Q: The target is 8-oxo-dGTP diphosphatase from Desulfonatronovibrio: MEWIKVAAGIVVKESLVLIVKRPPGKTLAGFWEFPGGKAEPGESVENALKRELQEEISIKPVDFWLWTSIKKSYDHINAHVHFFIVNSFEGQVHSREKQELIWIHPADINEKDFLPADREILKKVVHIL

The starting binder is a nanobody, numbered sequentially along its chain: QVQLVESGGGLVQPGGSLRLSCAASGFTLSDYVMYWVRQAPGKGPEWLSHMTGDDDYKKYTDSVKGRFTISRDNAKNTLYLQMNSLKPDDTAVYYCVAAFEVYLNIDYWGQGTQVTVSS

Structure prediction before any mutation:
């Protein structure tokens, strides 16, 4: 069974991370998440990260690296989510997809409102800031 | 094959109650975020309530909070919406929606069940 590749960016500034809220009318509306999305066919996860960050929040990652990944299997679909630490970037963060944005310390995030697949990552991020 | 089938809709007087059911097949309901969504005639969809699979966390939009209760029965692979104190403005087609917990932008919708609240 094929694994769908996903890239997510943990964008860090002054010990805060950037999180985005999924807007009404989208899948998983109302949950907070790290910005990111699926790699396109033939696209590396690194290039998917760059594209998604530009498209969603208008930044180009500069100092970034693959930190960890998680695999989730569902009855019909497998997802492999790659989490990048983005330590520096060019551009000014602003929403391009009408999502709410906040800079927040990971320990202050209510995990019940965070994307369920990412909750263990949220706990681990606290330790690397 | 993934399928969601809603039932329990119908005609009810204002102030009345209905219980909607959503039977899931082809997947394990408790592995997904489950939503109830309604669509009134001539309006866009309204996300009413959701429930996460692993901790029974529940959330409601303000217009139904206190009147509607989302729940599930994992043994029957079925999601429920208990609707109390119904108002004419609750008239709509009600859909059950299953969403993956990751960045896939894929969800599964049932066919809907009609709820009509009128004298």
């Amino acid at each position: 069974m094929e694994w769908i590749k996903v890239a997510a960016g943990i964008v860090v500034k002054e010990s805060l991370v950037l999180i985005v809220k999924r807007p009404p009318g989208k899948t998983l509306a109302g949950f907070w998440e790290f910005p990111g999305g699926k790699a396109e066919p033939g696209e590396s996860v690194e290039n998917a990260l760059k594209r998604e960050l530009q498209e969603e929040i208008s930044i180009k990652p500069v100092d970034f690296w693959l930190w960890t990944s998680i695999k989730k299997s569902y009855d019909h679909i497998n997802a492999h989510v790659h989490f990048f630490i983005v330590n520096s970037f060019e551009g000014q963060v602003h929403s391009r997809e009408k999502q709410e944005l906040i800079w927040i310390h990971p320990a202050d995030i209510n995990e019940k409102d965070f994307l369920p697949a990412d909750r263990e990552i949220l706990k681990k991020v606290v330790h690397i800031l | 094959q993934v399928q969601l089938v809603e039932s329990g809709g119908g005609l009810v007087q204002p102030g009345g109650s209905l219980r909607l059911s959503c039977a899931a097949s082809g997947f394990t309901l408790s592995d997904y975020v489950m939503y109830w969504v309604r669509q009134a005639p001539g309006k866009g969809p309204e996300w009413l309530s959701h429930m996460t699979g692993d901790d029974d966390y529940k959330k409601y939009t303000d217009s139904v909070k206190g009147r509607f209760t989302i729940s599930r029965d994992n043994a029957k692979n079925t999601l429920y919406l208990q609707m109390n104190s119904l108002k004419p403005d609750d008239t709509a087609v009600y859909y059950c929606v299953a969403a993956f917990e990751v960045y896939l932008n894929i969800d599964y919708w049932g066919q809907g069940t009609q709820v009509t609240v009128s004298s």

A: All structures and effects on binding described here are computer predictions, not laboratory measurements.

Q: The first trial is Asp56Gly/Glu101Gly. In the binder's CDR2, Asp56 has no lasting contact. In CDR3, Glu101 rests against target Pro116 and hydrogen-bonds through its backbone to target Tyr74. What happens?

A: The pair is computed to be favorable and enters the working design. Gly56 stays clear of the target, while Gly101 makes a backbone-to-backbone hydrogen bond with target Ala117. Glycine may let the loop settle closer, though neither mutation can be credited alone.

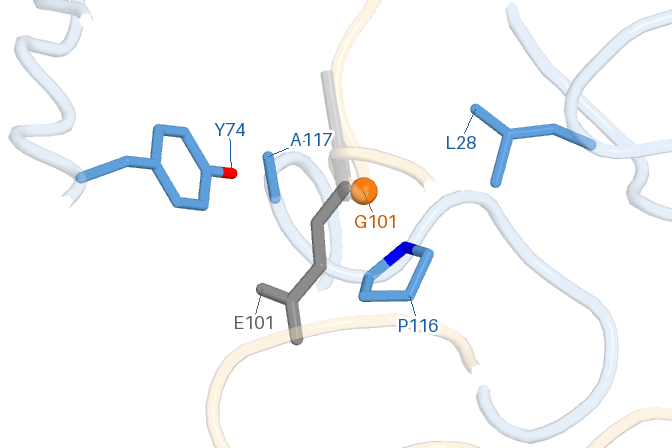
Glu101Gly near target Tyr74, Pro116 and Ala117, with the old side chain gray, the new residue orange and the target blue. In every panel, a dashed line is a polar contact in that particular model; some don't hold up in repeat predictions, and the text doesn't count them.

Q: What about Tyr103Leu/Tyr108Arg in CDR3? Tyr103 sits in a target pocket including Val6, Ala8, Val81 and Leu115, hydrogen-bonding to Asp118 and the Phe34 backbone. Tyr108 only grazes target His76 and Ile77.

A: This variant is far less likely to bind, by the model, which cannot place it reliably. Leucine lacks the ring and hydroxyl that suit the pocket, a plausible cause, but Arg108 could contribute.

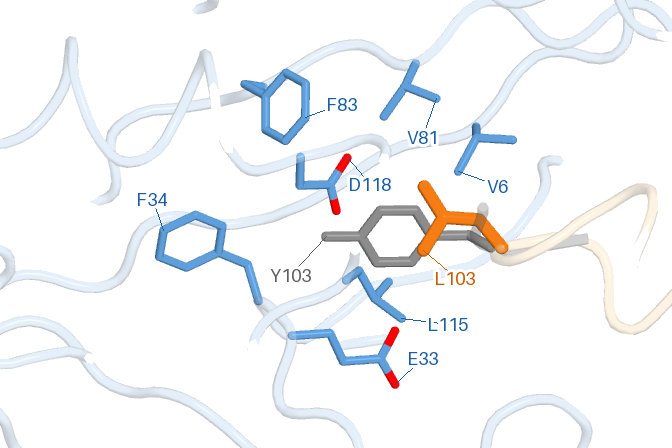
Tyr103Leu among target Val6, Phe34, Val81, Leu115 and Asp118.

Q: And Tyr35Val/Tyr57Ile? Tyr35 in CDR1 lies against target Leu28 and hydrogen-bonds to the target's Ala29 backbone. Tyr57 in CDR2 leans on target Lys112 and hydrogen-bonds to target Asp113.

A: The combination is computed to be strongly unfavorable, and no trustworthy complex emerges. Both replacements are shorter and lack a hydroxyl, so either loss, or both, may be responsible.

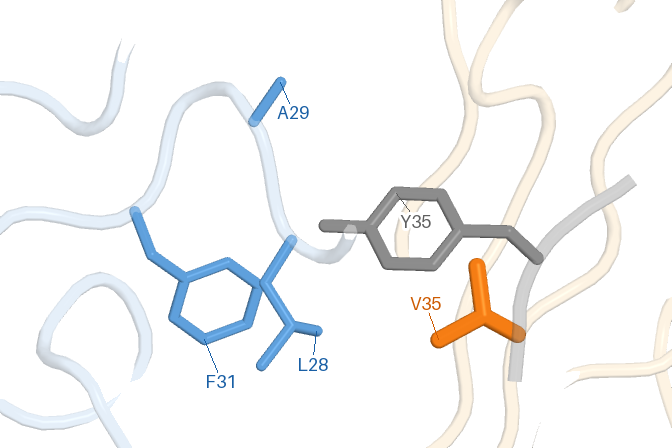
Tyr35Val beside target Leu28, Ala29 and Phe31.

Q: Gly101 has that backbone bond to target Ala117. How does Gly101Ser fare?

A: By the model, it is less likely to bind, so glycine stays. Ser101 touches target Tyr74 instead, and CDR1 loses backbone bonds to target Asp75 and His76. Even a small side chain may hinder the loop shape that glycine allows.

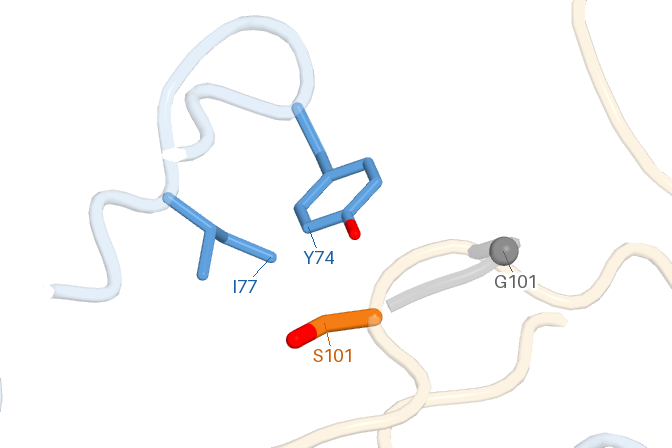
Gly101Ser near target Tyr74 and Ile77, with the old binder overlaid on the new pose.

Q: Asp107 in CDR3 touches and hydrogen-bonds to target Thr27. What does Asp107Glu do?

A: The computed effect is neutral, and Asp107 is retained. Glutamate makes the same contacts, suggesting that either length of acid can reach the threonine.

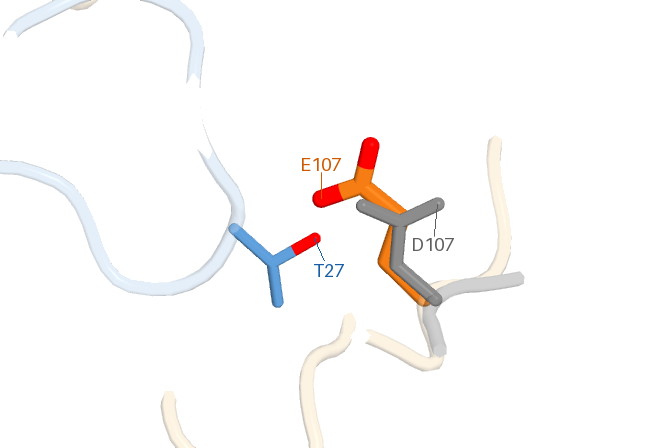
Asp107Glu beside target Thr27.

Q: Next is Val102Ile in CDR3, where valine nestles against target Tyr74, Ala79 and Ala117.

A: It is about as likely to bind, by the model, and is not adopted. Isoleucine reaches target Lys72 and Val81 but leaves Ala79. The extra carbon seems to rearrange the packing without improving it.

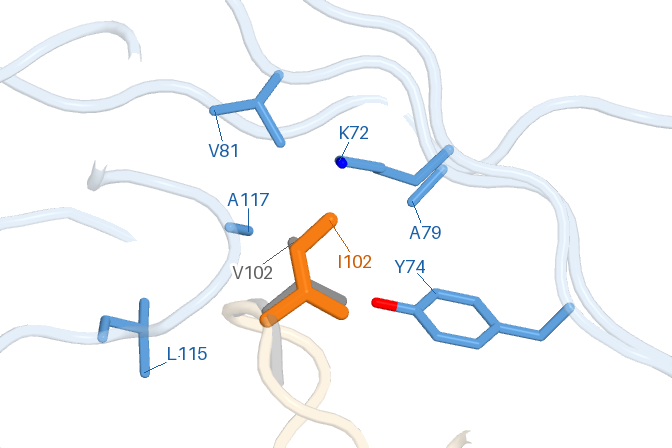
Val102Ile among target Lys72, Tyr74, Ala79, Val81 and Ala117.

Q: What of Tyr32Val/Asp54Glu? Tyr32 in CDR1 contacts target Tyr74 and hydrogen-bonds to target Asp75, while Asp54 in CDR2 forms a salt bridge with target Arg119.

A: Together they are computed to be unfavorable and are dropped. Neither new residue holds on to the target, and CDR1 loses its backbone bonds to target Asp75 and His76. Valine probably lacks the reach of tyrosine, but this trial cannot separate the mutations.

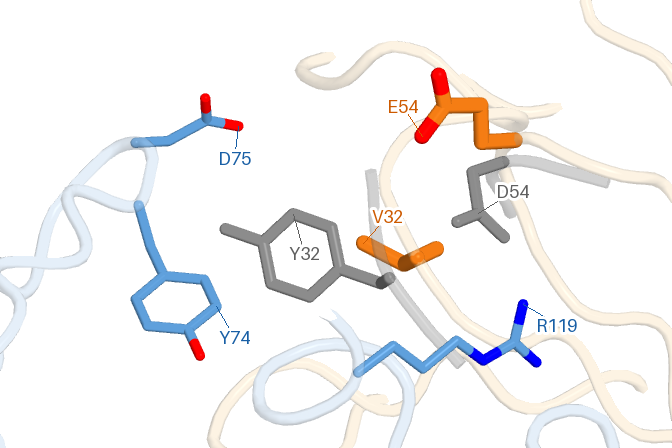
Tyr32Val/Asp54Glu with target Tyr74, Asp75 and Arg119.

Q: Asp55 in CDR2 forms salt bridges with target Lys112 and Arg119. How does Asp55Trp turn out?

A: The model makes it less likely to bind, so Asp55 remains. Tryptophan lies against the same residues, but its ring apparently cannot make up for the lost charge pairing.

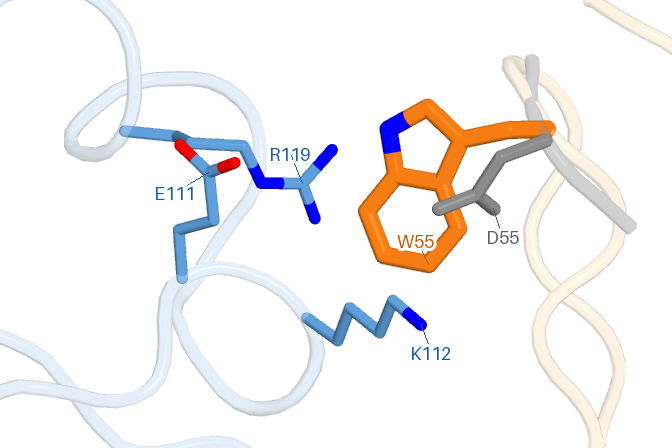
Asp55Trp near target Glu111, Lys112 and Arg119.

Q: Val102Phe puts a ring where valine meets target Tyr74, Ala79 and Ala117. What follows?

A: The computed result is essentially unchanged, and valine stays. Phenylalanine gains target Lys72 and loses Tyr74, while binder Leu104 slips off target Ala79. Bulk appears tolerated here but unrewarded.

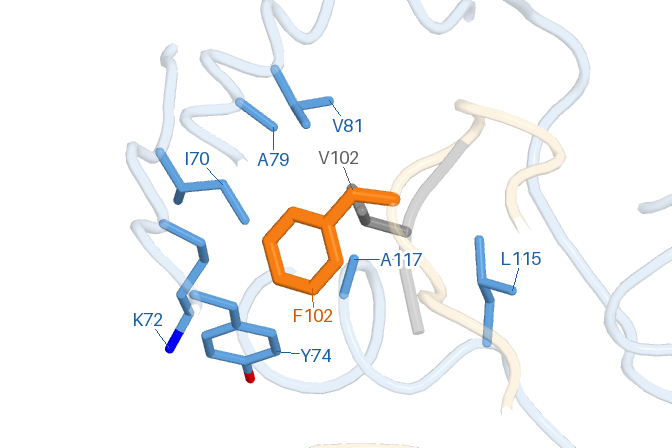
Val102Phe among target Lys72, Tyr74, Ala79 and Ala117.

Q: What about Asp54Ser, at the residue bridging to target Arg119?

A: By the model, binding is about equally likely, and the working design is unchanged. Serine only brushes the arginine, so that salt bridge looks dispensable. This hints that Tyr32Val was the costlier part of the earlier pair, though glutamate need not behave like serine.

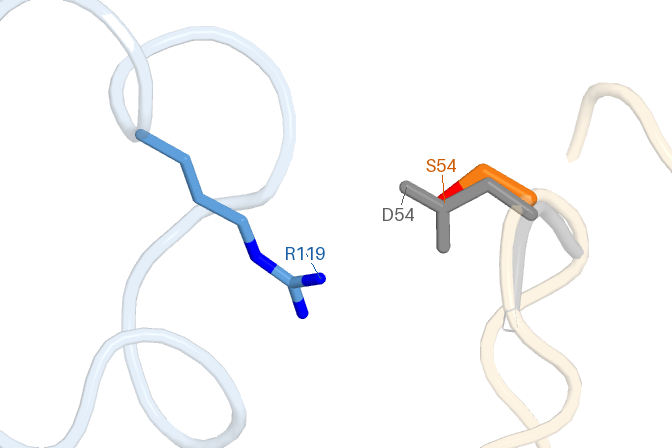
Asp54Ser beside target Arg119.

Q: And Val102Gly, which removes the side chain lying against target Tyr74, Ala79 and Ala117?

A: It is computed to be favorable and joins the working design. The Gly102 backbone hydrogen-bonds to target Arg22, and binder Tyr57 gains packing with target Asp113, although CDR1 loses its backbone bonds. Since valine, isoleucine and phenylalanine fare alike, backbone freedom probably matters more here than hydrophobic contact.

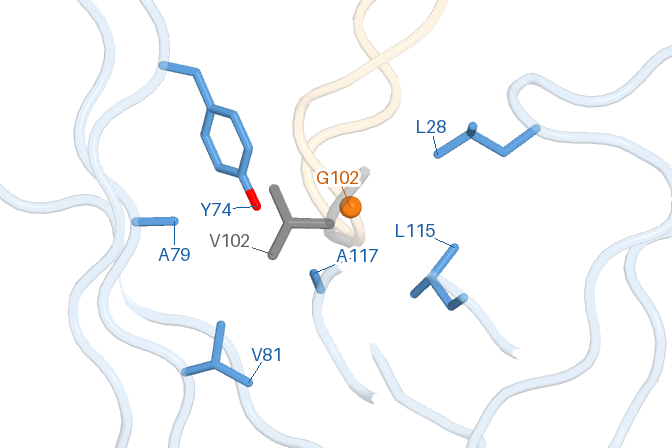
Val102Gly near target Tyr74, Ala79, Val81 and Ala117.

Q: Asn105 in CDR3 hydrogen-bonds to target Arg22. What does Asn105Asp bring?

A: A design less likely to bind, by the model, so asparagine is kept. Aspartate does form a salt bridge with Arg22, while binder Tyr103 loses touch with target Gly36. Stripping water from the charge may cost more than the bridge returns.

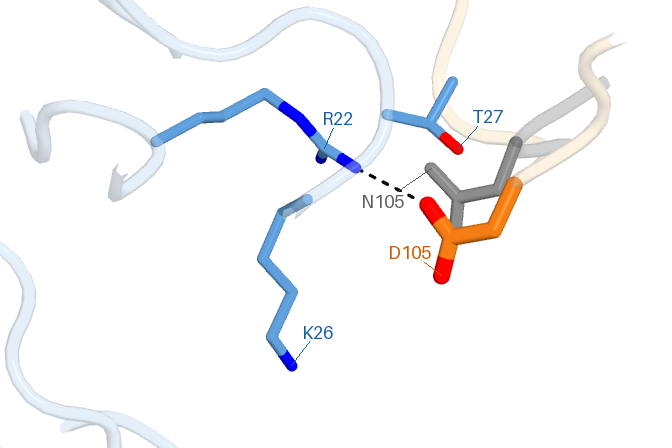
Asn105Asp near target Arg22, Lys26 and Thr27.

Q: Thr28 in the binder's CDR1 now has no lasting contact with the target. What happens with Thr28Ser?

A: The mutation is computed to be neutral and is left out. Serine makes no regular contact either, so the missing methyl probably has little to affect.

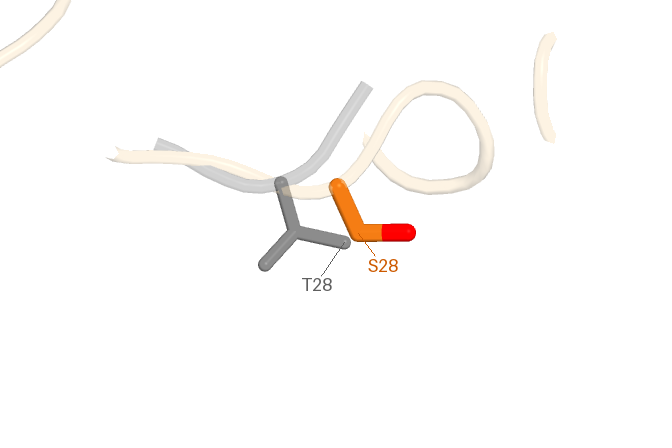
Thr28Ser, with no target residue near enough to draw.

Q: Leu104 in CDR3 lies against target Ile4, Lys38 and Ala79. How does Leu104Glu compare?

A: The computed effect is unfavorable, and leucine remains. Glutamate forms a salt bridge with target Lys38 and touches Ile4 and Ile77, but binder Tyr103 loses target Ala8, Gly36 and its bond to the Phe34 backbone. A charge in this largely hydrophobic spot seems to unseat the neighboring tyrosine.

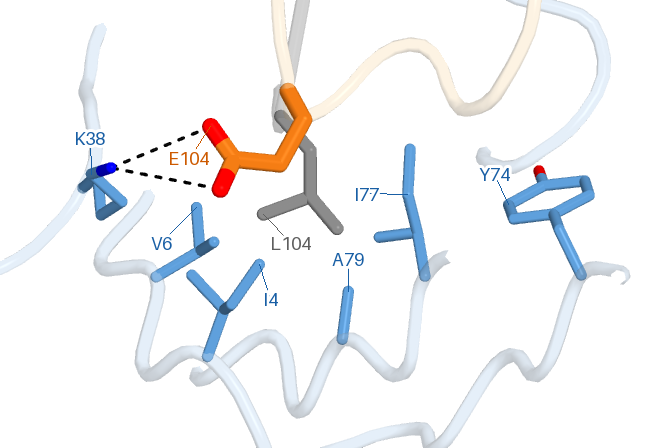
Leu104Glu among target Ile4, Lys38, Ile77 and Ala79.

Q: Tyr103Phe removes just the hydroxyl from the residue that fills the pocket and hydrogen-bonds to target Phe34 and Asp118. What is the result?

A: It is far less likely to bind, by the model, and is discarded. The ring still meets target Val6, Ala8, Gly36 and Val81, but the hydrogen bonds and the Leu115 contact vanish. The pocket's polar groups evidently need the hydroxyl as a partner.

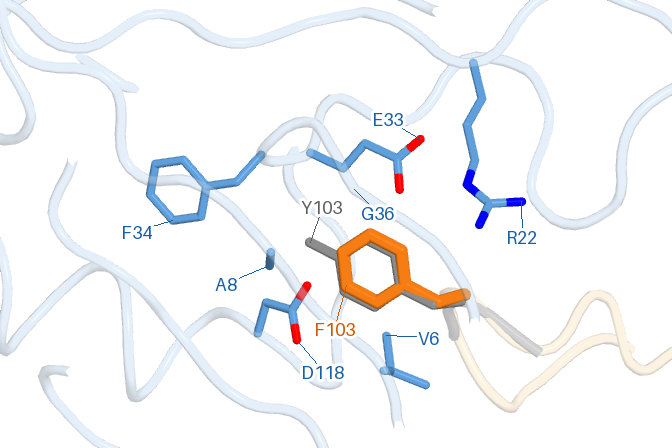
Tyr103Phe among target Val6, Ala8, Phe34, Gly36 and Asp118.

Q: Phe100 in CDR3 rests against target Tyr74. What about Phe100His?

A: This mutation is computed to be favorable and is carried forward. Histidine keeps the Tyr74 contact and adds a hydrogen bond to target Asp75, which binder Tyr32 also bonds to again. A polar ring likely suits a site where an aromatic residue adjoins an acid.

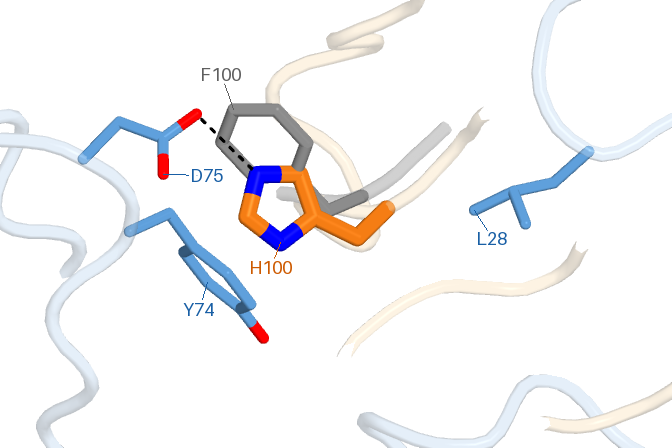
Phe100His near target Leu28, Tyr74 and Asp75.

Q: Tyr103Met puts a flexible chain in place of the ring that sits in the pocket and bonds to target Phe34 and Asp118. How does it do?

A: The model finds it much less likely to bind, so tyrosine stays. Methionine touches target Val6, Ala8 and Gly36, but loses Val81, Leu115 and the hydrogen bonds. As with phenylalanine, hydrophobic filling alone appears insufficient.

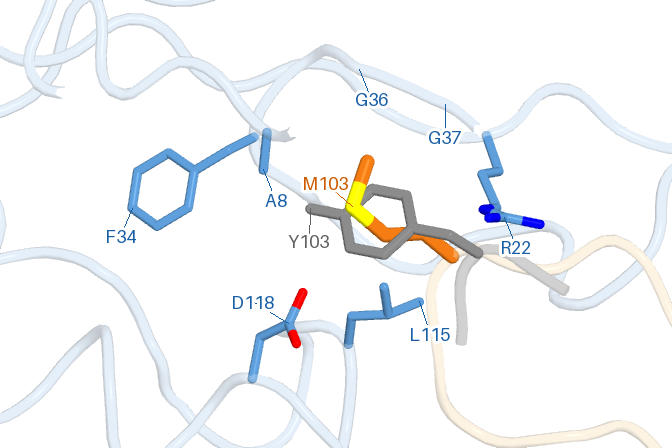
Tyr103Met among target Ala8, Phe34, Gly36, Leu115 and Asp118.

Q: Tyr35 lies against target Leu28 and Ala29 and hydrogen-bonds to the Ala29 backbone. What does Tyr35Lys do?

A: It is computed to be strongly unfavorable, with no dependable binding arrangement, and is set aside. Lysine can donate hydrogen bonds, but it lacks the flat ring and probably brings a charge against a nonpolar surface. Tyr35Val may likewise have contributed to the earlier paired loss.

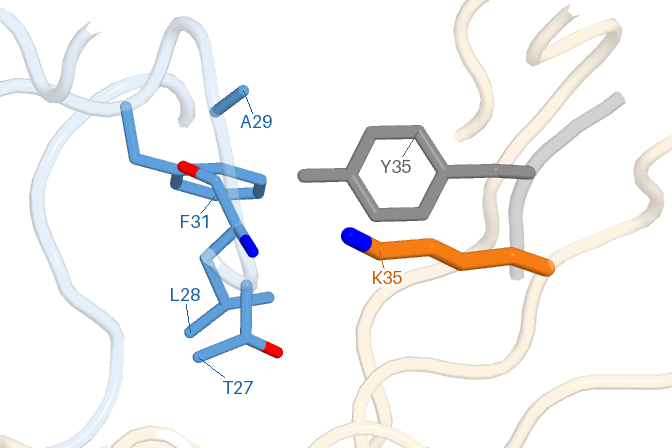
Tyr35Lys near target Thr27, Leu28, Ala29 and Phe31.

Q: Which design is best overall?

A: The one carrying Asp56Gly/Phe100His/Glu101Gly/Val102Gly. By the model, it is far more likely to bind than the starting nanobody, and its interface is predicted with confidence.

Its sequence is: QVQLVESGGGLVQPGGSLRLSCAASGFTLSDYVMYWVRQAPGKGPEWLSHMTGDDGYKKYTDSVKGRFTISRDNAKNTLYLQMNSLKPDDTAVYYCVAAHGGYLNIDYWGQGTQVTVSS

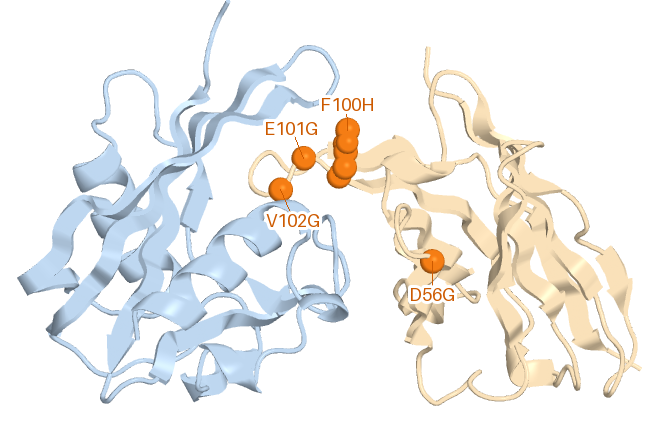
The whole final complex, with the target pale blue, the binder pale orange and the side chains that differ from the start as orange spheres.

Q: What does this target want from a binder?

A: The predictions chiefly favor two tyrosines. Binder Tyr103 fills the hydrophobic pocket while bonding to target Phe34 and Asp118, and binder Tyr35 covers target Leu28 and bonds to the Ala29 backbone. Every replacement tried at either position comes with a large predicted loss.

Elsewhere in CDR3, they favor a polar ring at 100 for target Tyr74 and Asp75, glycines at 101 and 102, hydrophobic leucine at 104 and a neutral amide at 105 for target Arg22. Binder Tyr32 and Tyr57 also look worth keeping for their bonds to target Asp75 and Asp113, though each is changed only in a pair. Aspartate is preferred to tryptophan at 55, even though its salt bridges do not persist in the final complex. Binder positions 28, 54 and 107 tolerate the conservative or small single substitutions tried.

The predictions argue against removing the Tyr103 hydroxyl, putting a charge at 35, or adding acids at 104 or 105, even where a salt bridge forms. Extra hydrophobic bulk at 102 brings no computed gain.